Mutating an antibody Fv against a Weissella cibaria nucleotidyltransferase family protein

Target sequence: MIYAVSDIALKIAPIAKEFDVKKMILLGSYARGEATAESDIDFLYQHEGSKVKGLLSVERFRQALEQALGKRVDLISMESLDVAYNQEQRKFIVDGIQSNEEIVFGL

Starting Fv: VH: EVQLVESGAEVKKPGSSVKVSCKASGGTFSDYLYSWVRQAPGQGLEWMGRIFPSIGSTRYAQKFQGRVTITADESTSTAYMELSSLRSEDTAVYYCARPQPADDDSGFEYWGQGTTVTVSS VL: QSALTQPASVSGSLGQSVTISCTGTSSDVVYYDPVSWYQQHPGKAPNLMIYDTNRPSGVSNRFSGSKSGNTASLTISGLQAEDEADYYCSSLDYTAKEVFGGGTKLTVL

This is the structural model for those sequences.
Amino acid sequence: MIYAVSDIALKIAPIAKEFDVKKMILLGSYARGEATAESDIDFLYQHEGSKVKGLLSVERFRQALEQALGKRVDLISMESLDVAYNQEQRKFIVDGIQSNEEIVFGL
Amino acid sequence: EVQLVESGAEVKKPGSSVKVSCKASGGTFSDYLYSWVRQAPGQGLEWMGRIFPSIGSTRYAQKFQGRVTITADESTSTAYMELSSLRSEDTAVYYCARPQPADDDSGFEYWGQGTTVTVSS
Amino acid sequence: QSALTQPASVSGSLGQSVTISCTGTSSDVVYYDPVSWYQQHPGKAPNLMIYDTNRPSGVSNRFSGSKSGNTASLTISGLQAEDEADYYCSSLDYTAKEVFGGGTKLTVL
């Protein structure tokens, strides 16, 4: 119903490997320890070097994660946050990544 | 030849629902994402949501979350969009659209002819 | 309230060039995907003209796209009467949902 972070990491590892995703970071309510049974699971993922190349592969990746977790999943690529506009206007997301990194998959 | 053919025009009363179909031909139906885009008279294009039929995955625009349901029937190569609790501001042309079959999204290259839905009492 | 802002209208004379801008005005704009451009004549479905900097097969080389920072541009050179239409940009927001600009009416003088 509400996952521990270690359970999330265990369930997503084979999927991240299948898609050659090198790093995944938990965001949102799960990262803050504020998740409820209705909470979505938000991930940041490393796009570069992965099989997650365009919209079709993003949807396949998201759906594989949802099937493994039984929860809705939102994905944000790490590279999308490099745009100068997002650095300025989304500072709270950028700061949260740097100060509260719940790395749940890494190679 | 790739074609997206939508169902015919509809006149609906406020509070009812409408379900628009989009029959695809040319290529393998399940290889593509199908989006629904609407356009109110004199207004711009507004994305409503999409479906990936091979896996049943859907995404909806926030504005329509809770009122829109997008489905697909692989056996008939048809996508559907159902909009409930209709209001006069839902009067619009409803398009289905799909991209090329590459992982690198190339935008919506194929569009249906549009379905006019009029909501009036 | 589009997250992508376009000018409401642009005009140009026959044979000249015009540029239509598409600028992210909210934090939701960019997720890798290229900005696409559509032309729409009255009563017709939109027609894809540009995705990122590429033209689909069959689109005139008078149409070109460029992108710099949070702004994409559609440039139409050698303006012709049939270029008079509405033009829309689109892209994905950072959660991979589609966003359209508000549209630009191009008038050919």

The site on this nucleotidyltransferase family protein combined a helix, carrying hydrophobic L55 and L56 and polar E59, R60, R62 and Q63, with a strand carrying D74 and I76. At the start, CDR-H2 lay against the helix, while CDR-L3 reached target I76 and R90. Numbering is sequential along each chain and follows no antibody scheme. All structures and outcomes here were computed, so every statement about binding is a prediction rather than a measurement. Each round was compared with the parent, the best design up to that point.

1. Heavy-chain P101->A was favored by the calculation and became the parent. Neither side chain at this CDR-H3 position held a steady contact, so direct interactions did not explain the gain. The pose shifted: heavy-chain F52 left target R60 for L55 and E59, and heavy-chain L33 drew away from target L55 and L56. Removing proline's backbone constraint may have let the loop settle differently.

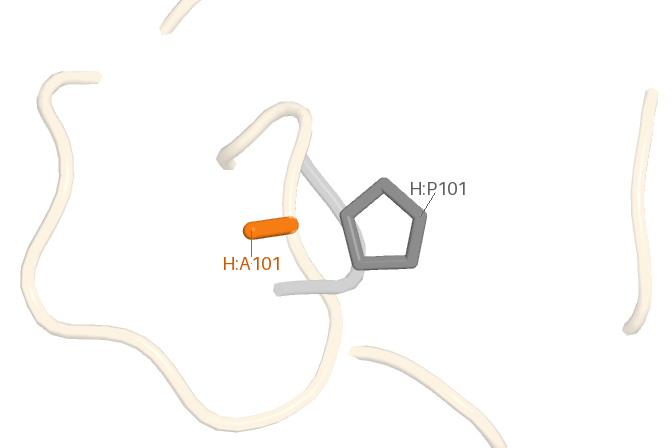
Heavy-chain P101->A, with the old binder laid onto the new pose, the old side chain gray and the new one orange; target residues, blue in close-ups, are too distant to appear. Dashes in these pictures mark polar contacts in a single prediction; the text goes by what most predictions agree on, which may be fewer bonds.

2. Heavy-chain I55->L + light-chain Y94->F made no appreciable difference, and the parent stayed. In CDR-H2, leucine reproduced isoleucine's contacts with target L56, E59, R60 and Q63. In CDR-L3, phenylalanine kept target I76 but lost I93. Both swaps preserved nonpolar bulk, which probably helped the design tolerate a shifted pose.

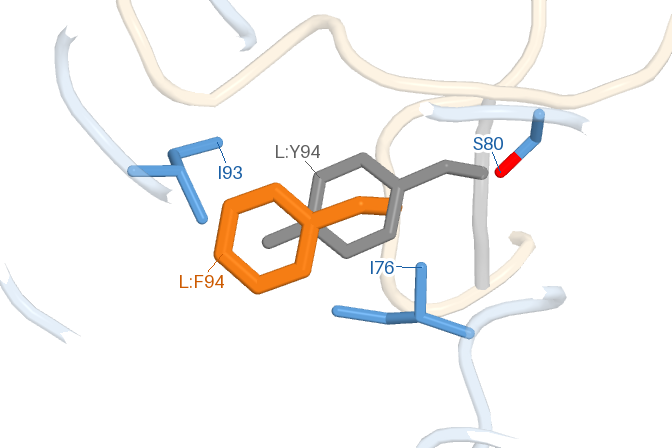
Light-chain Y94->F with target I76, S80 and I93.

3. Light-chain S27->D was neutral and was not kept. This CDR-L1 serine had only grazed target Q89 and F92, and aspartate found no steady partner for its charge.

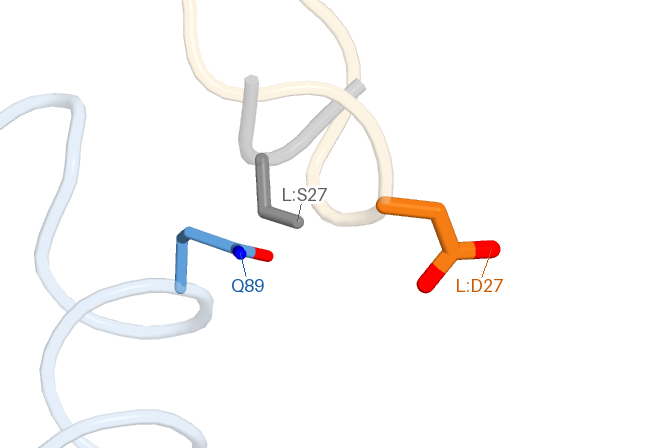
Light-chain S27->D near target Q89, with the old binder overlaid on the new pose.

4. Heavy-chain F52->L + heavy-chain I55->L came out level with the parent, which was retained. Heavy-chain F52 had covered target L55, L56 and E59, whereas the smaller leucine reached only L56. The leucine replacing isoleucine lay against target R60 and Q63, without the backbone hydrogen bond to Q63. Heavy-chain L33 picked up the patch that the ring had covered, perhaps compensating.

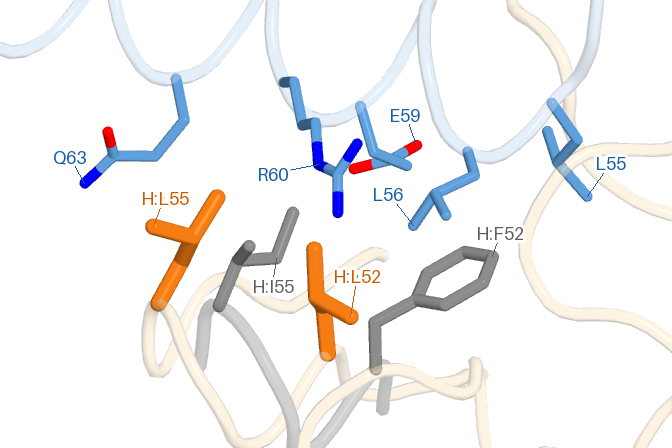
Heavy-chain F52->L + I55->L with target L55, L56, E59, R60 and Q63.

5. Heavy-chain R59->K + light-chain Y31->V was disfavored by the calculation and dropped. The CDR-H2 arginine had formed salt bridges with target E59 and D74, while lysine, despite its matching charge, only brushed E59. In CDR-L1, valine lost the tyrosine's faint contact with target Y85 and N86. Losing arginine's broad guanidinium group seemed the likelier cause, although neither mutation was tested alone.

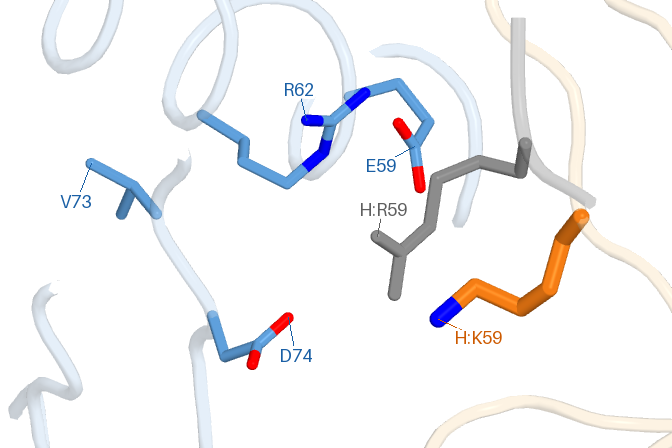
Heavy-chain R59->K with target E59, R62, V73 and D74.

6. With heavy-chain P99->S + light-chain Y31->N, the calculation showed no preference, so the parent stood. The CDR-H3 position had no steady contact before or after. The light-chain mutation merely traded a glancing approach to target Y85 and N86 for one to V83.

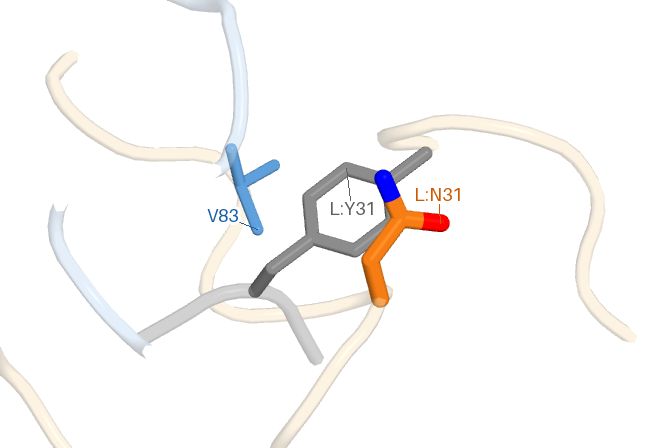
Light-chain Y31->N near target V83, with the old binder overlaid on the new pose.

7. Heavy-chain S54->E + heavy-chain T58->A was neither favored nor disfavored and was set aside. In CDR-H2, glutamate replaced a marginal contact with target L56 by a salt bridge to R60, while the backbone hydrogen bond from heavy-chain position 58 to target R62 disappeared. Gain and loss may have cancelled, or each may have mattered little.

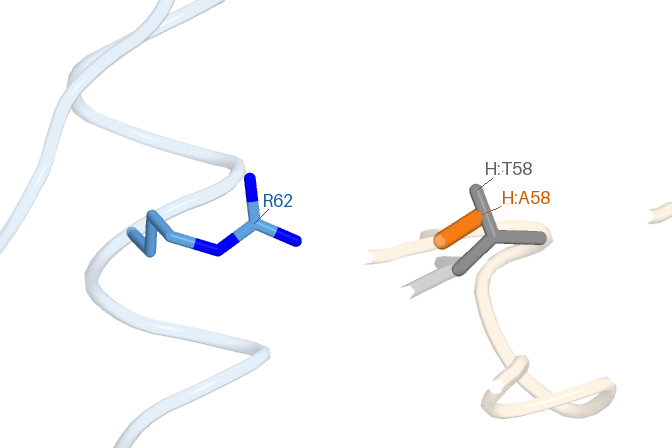
Heavy-chain T58->A beside target R62.

8. Heavy-chain D105->Y left the prediction essentially unchanged and was not adopted. The CDR-H3 aspartate had rested against target L55, but tyrosine made no lasting contact, suggesting that this interaction was dispensable.

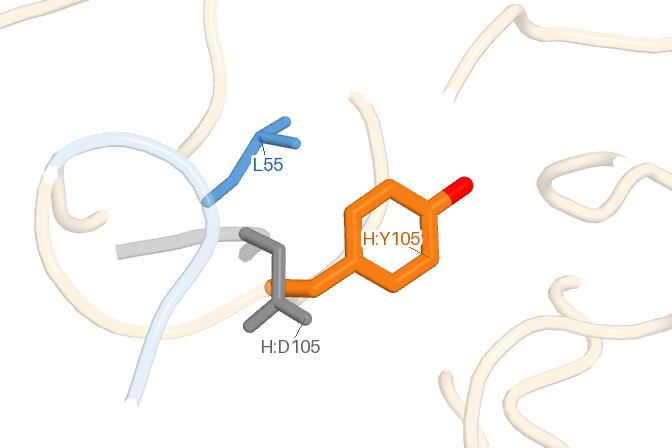
Heavy-chain D105->Y with target L55.

9. Heavy-chain D104->E + light-chain A96->Y was favored, and both mutations were carried forward. The CDR-H3 residue had no steady contact in either form. In CDR-L3, alanine had scarcely reached target L55, whereas tyrosine nestled against L55, V58 and L75 and hydrogen-bonded to Y45. Filling this hydrophobic patch between helix and strands was a plausible explanation, though the pairing left the credit unresolved.

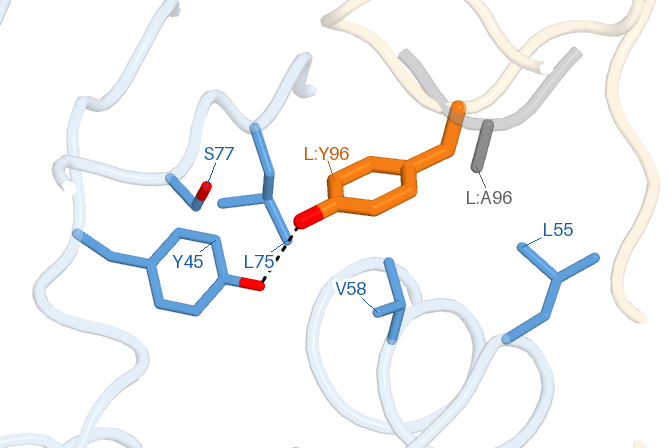
Light-chain A96->Y with target Y45, L55, V58, L75 and S77.

10. Heavy-chain I55->N was disfavored, leaving the parent in place. Isoleucine had lain across target L56, E59 and R60, while asparagine engaged only Q63, through packing and a hydrogen bond. The pose moved, and light-chain Y96 lost target L55. Since leucine had been tolerated, the position appeared to need a nonpolar side chain, which can cover even the carbon stems of charged residues.

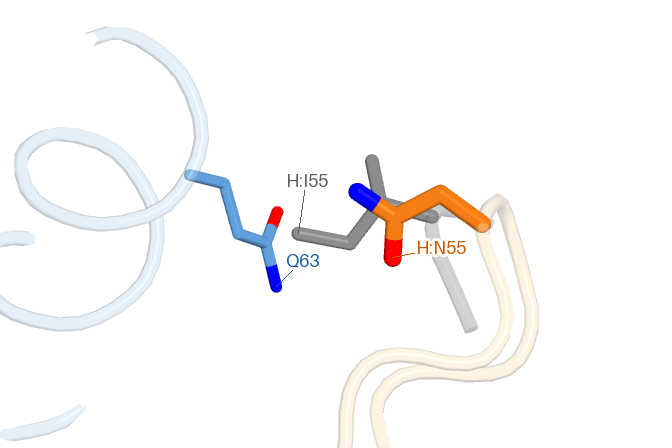
Heavy-chain I55->N beside target Q63, with the old binder overlaid on the new pose.

11. Heavy-chain S54->A + light-chain Y96->F roughly matched the parent and did not replace it. The heavy-chain position remained peripheral, skimming target R60 instead of L56. Phenylalanine kept target L55, V58 and L75 and leaned on Y45 without a hydrogen bond, suggesting that the ring mattered more than the hydroxyl.

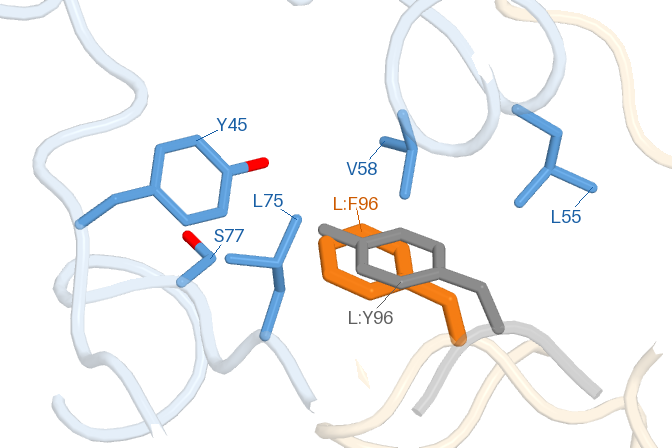
Light-chain Y96->F with target Y45, L55, V58, L75 and S77.

12. Light-chain Y94->L was favored by the calculation and gave the next parent. Leucine retained the tyrosine's contact with target I76 and added S80. As the pose adjusted, light-chain T95 also met target I76, and light-chain N70 left target Y85. A smaller aliphatic side chain may have let CDR-L3 sit more snugly against the strand.

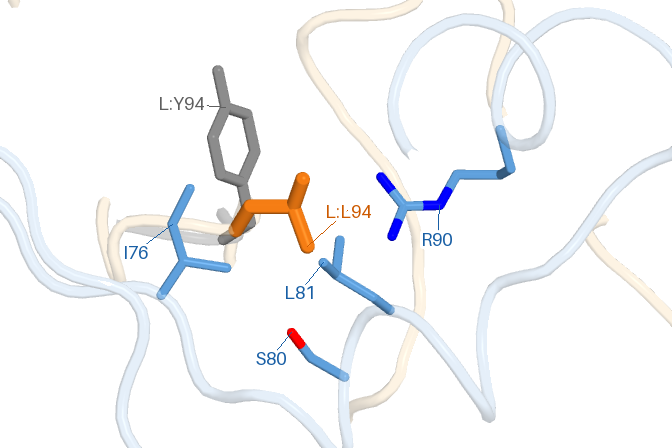
Light-chain Y94->L with target I76, S80, L81 and R90.

13. Heavy-chain R50->A + light-chain L94->V was disfavored and discarded. In CDR-H2, alanine gave up the salt bridge to target E59 and most of the contact with L55. Valine kept target S80 but lost I76, and in the shifted pose heavy-chain S57 and T58 lost their hydrogen bonds to target R62. This round alone could not separate the two mutations.

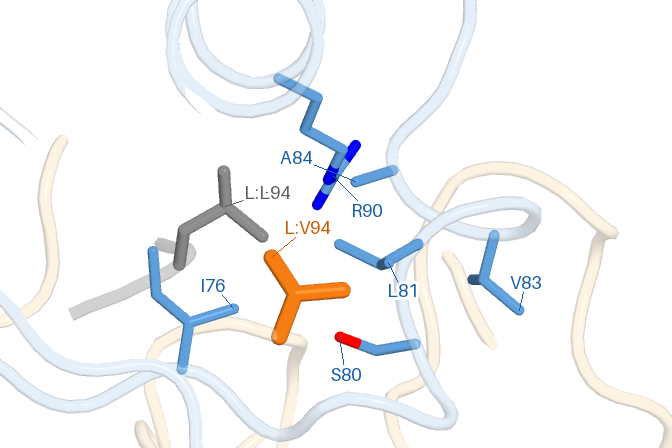
Light-chain L94->V with target I76, S80, L81, V83, A84 and R90.

14. For light-chain S26->A + light-chain Y96->F, the calculation was indifferent, and the parent remained. The CDR-L1 position stayed at the rim, near target Y85 instead of Q89. Phenylalanine held target L55 and V58 and exchanged the Y45 hydrogen bond for packing, again implying that the hydroxyl was optional.

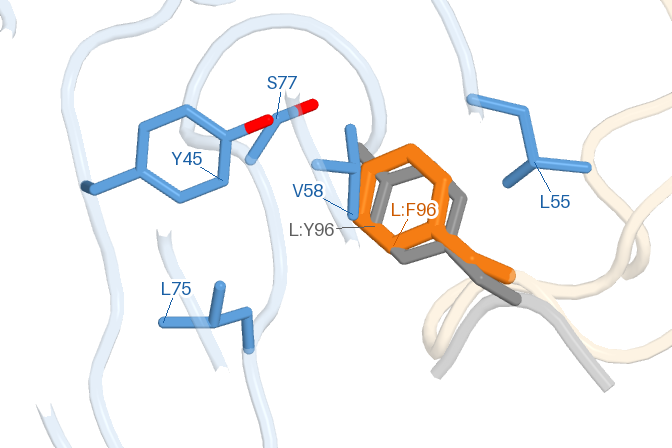
Light-chain Y96->F among target Y45, L55, V58, L75 and S77.

15. Light-chain V30->G had little effect and was not kept. Glycine lost the CDR-L1 valine's contacts with target A84 and R90, so that edge of the interface probably contributed little.

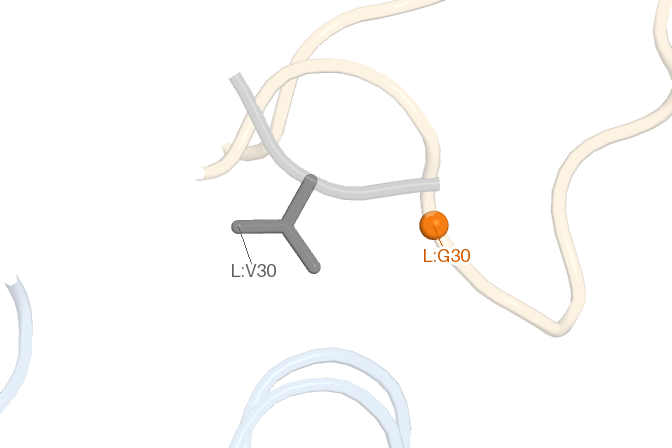
Light-chain V30->G, with the old binder overlaid on the new pose and no target residue near enough to draw.

16. Heavy-chain D103->H was neutral, and the parent was unchanged. The CDR-H3 aspartate had pressed against target L56 and hydrogen-bonded to its backbone, whereas histidine only grazed it. Light-chain Y31 gained contact with target V83, but the contacts did not clearly explain why the loss was tolerated.

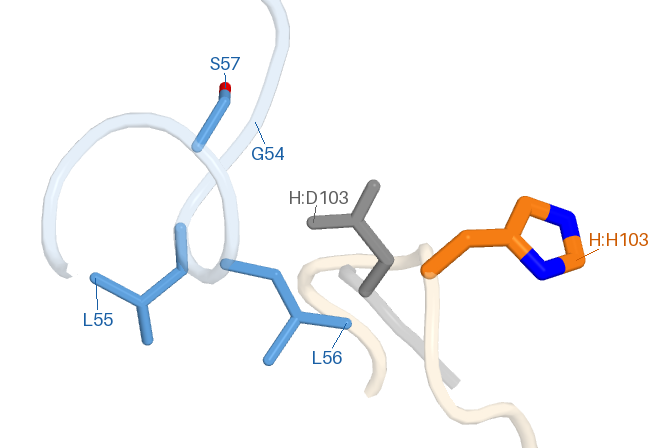
Heavy-chain D103->H with target G54, L55, L56 and S57.

17. Heavy-chain S57->A was neither favored nor disfavored and was left out. The CDR-H2 serine's hydrogen bonds to target E59 and R62 gave way to a nonpolar contact with Q63, while heavy-chain L33 moved onto target L55 and L56. Surface hydrogen bonds compete with water, so these may have offered little net benefit.

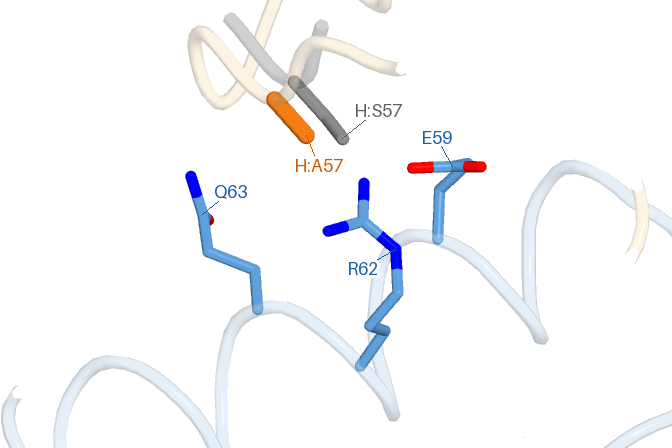
Heavy-chain S57->A with target E59, R62 and Q63.

18. Light-chain L94->V, on its own, came out about even with the parent, which stayed. In a shifted pose, valine kept target I76 and lost S80, so a shorter aliphatic group apparently sufficed. That pointed to heavy-chain R50->A, alone or in combination with the valine, as the liability in round 13.

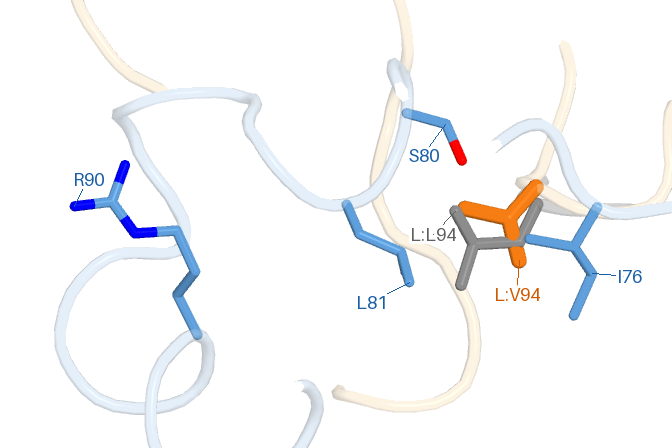
Light-chain L94->V with target I76, S80, L81 and R90.

The best design was the one from round 12, carrying heavy-chain P101->A + heavy-chain D104->E + light-chain Y94->L + light-chain A96->Y. The calculation favored it over the start by a large margin, and its interface was predicted with confidence.

Final Fv: VH: EVQLVESGAEVKKPGSSVKVSCKASGGTFSDYLYSWVRQAPGQGLEWMGRIFPSIGSTRYAQKFQGRVTITADESTSTAYMELSSLRSEDTAVYYCARPQAADEDSGFEYWGQGTTVTVSS VL: QSALTQPASVSGSLGQSVTISCTGTSSDVVYYDPVSWYQQHPGKAPNLMIYDTNRPSGVSNRFSGSKSGNTASLTISGLQAEDEADYYCSSLDLTYKEVFGGGTKLTVL

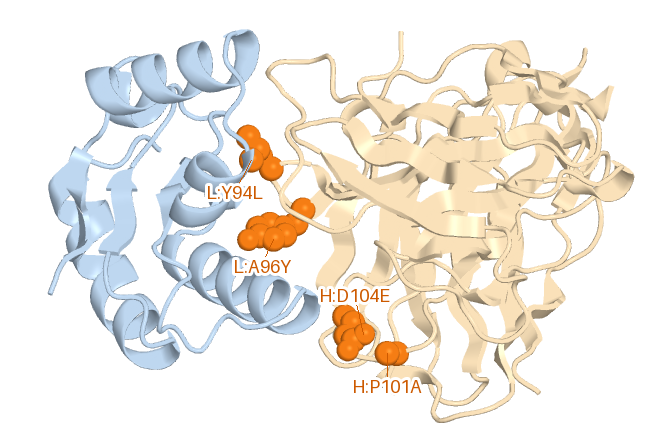
The final complex, with the target pale blue, the binder pale orange and the side chains that differ from the start as orange spheres.

Against this target, the predictions favored a CDR-H2 that combined positive charge with nonpolar cover. Heavy-chain R50 and R59 paired with target E59, the latter also with D74, while isoleucine or leucine at heavy-chain 55 covered the helix. In CDR-L3, they favored leucine or valine at light-chain 94 against target I76, and designs with an aromatic ring at light-chain 96 against target Y45, L55 and V58. Alanine was preferred to proline at heavy-chain 101, apparently indirectly. The changes to avoid were a polar replacement such as asparagine at heavy-chain 55 and, on the evidence of paired mutations, loss of either arginine. Most mutations in CDR-L1 and at heavy-chain 103 and 105 left predicted binding about where it was.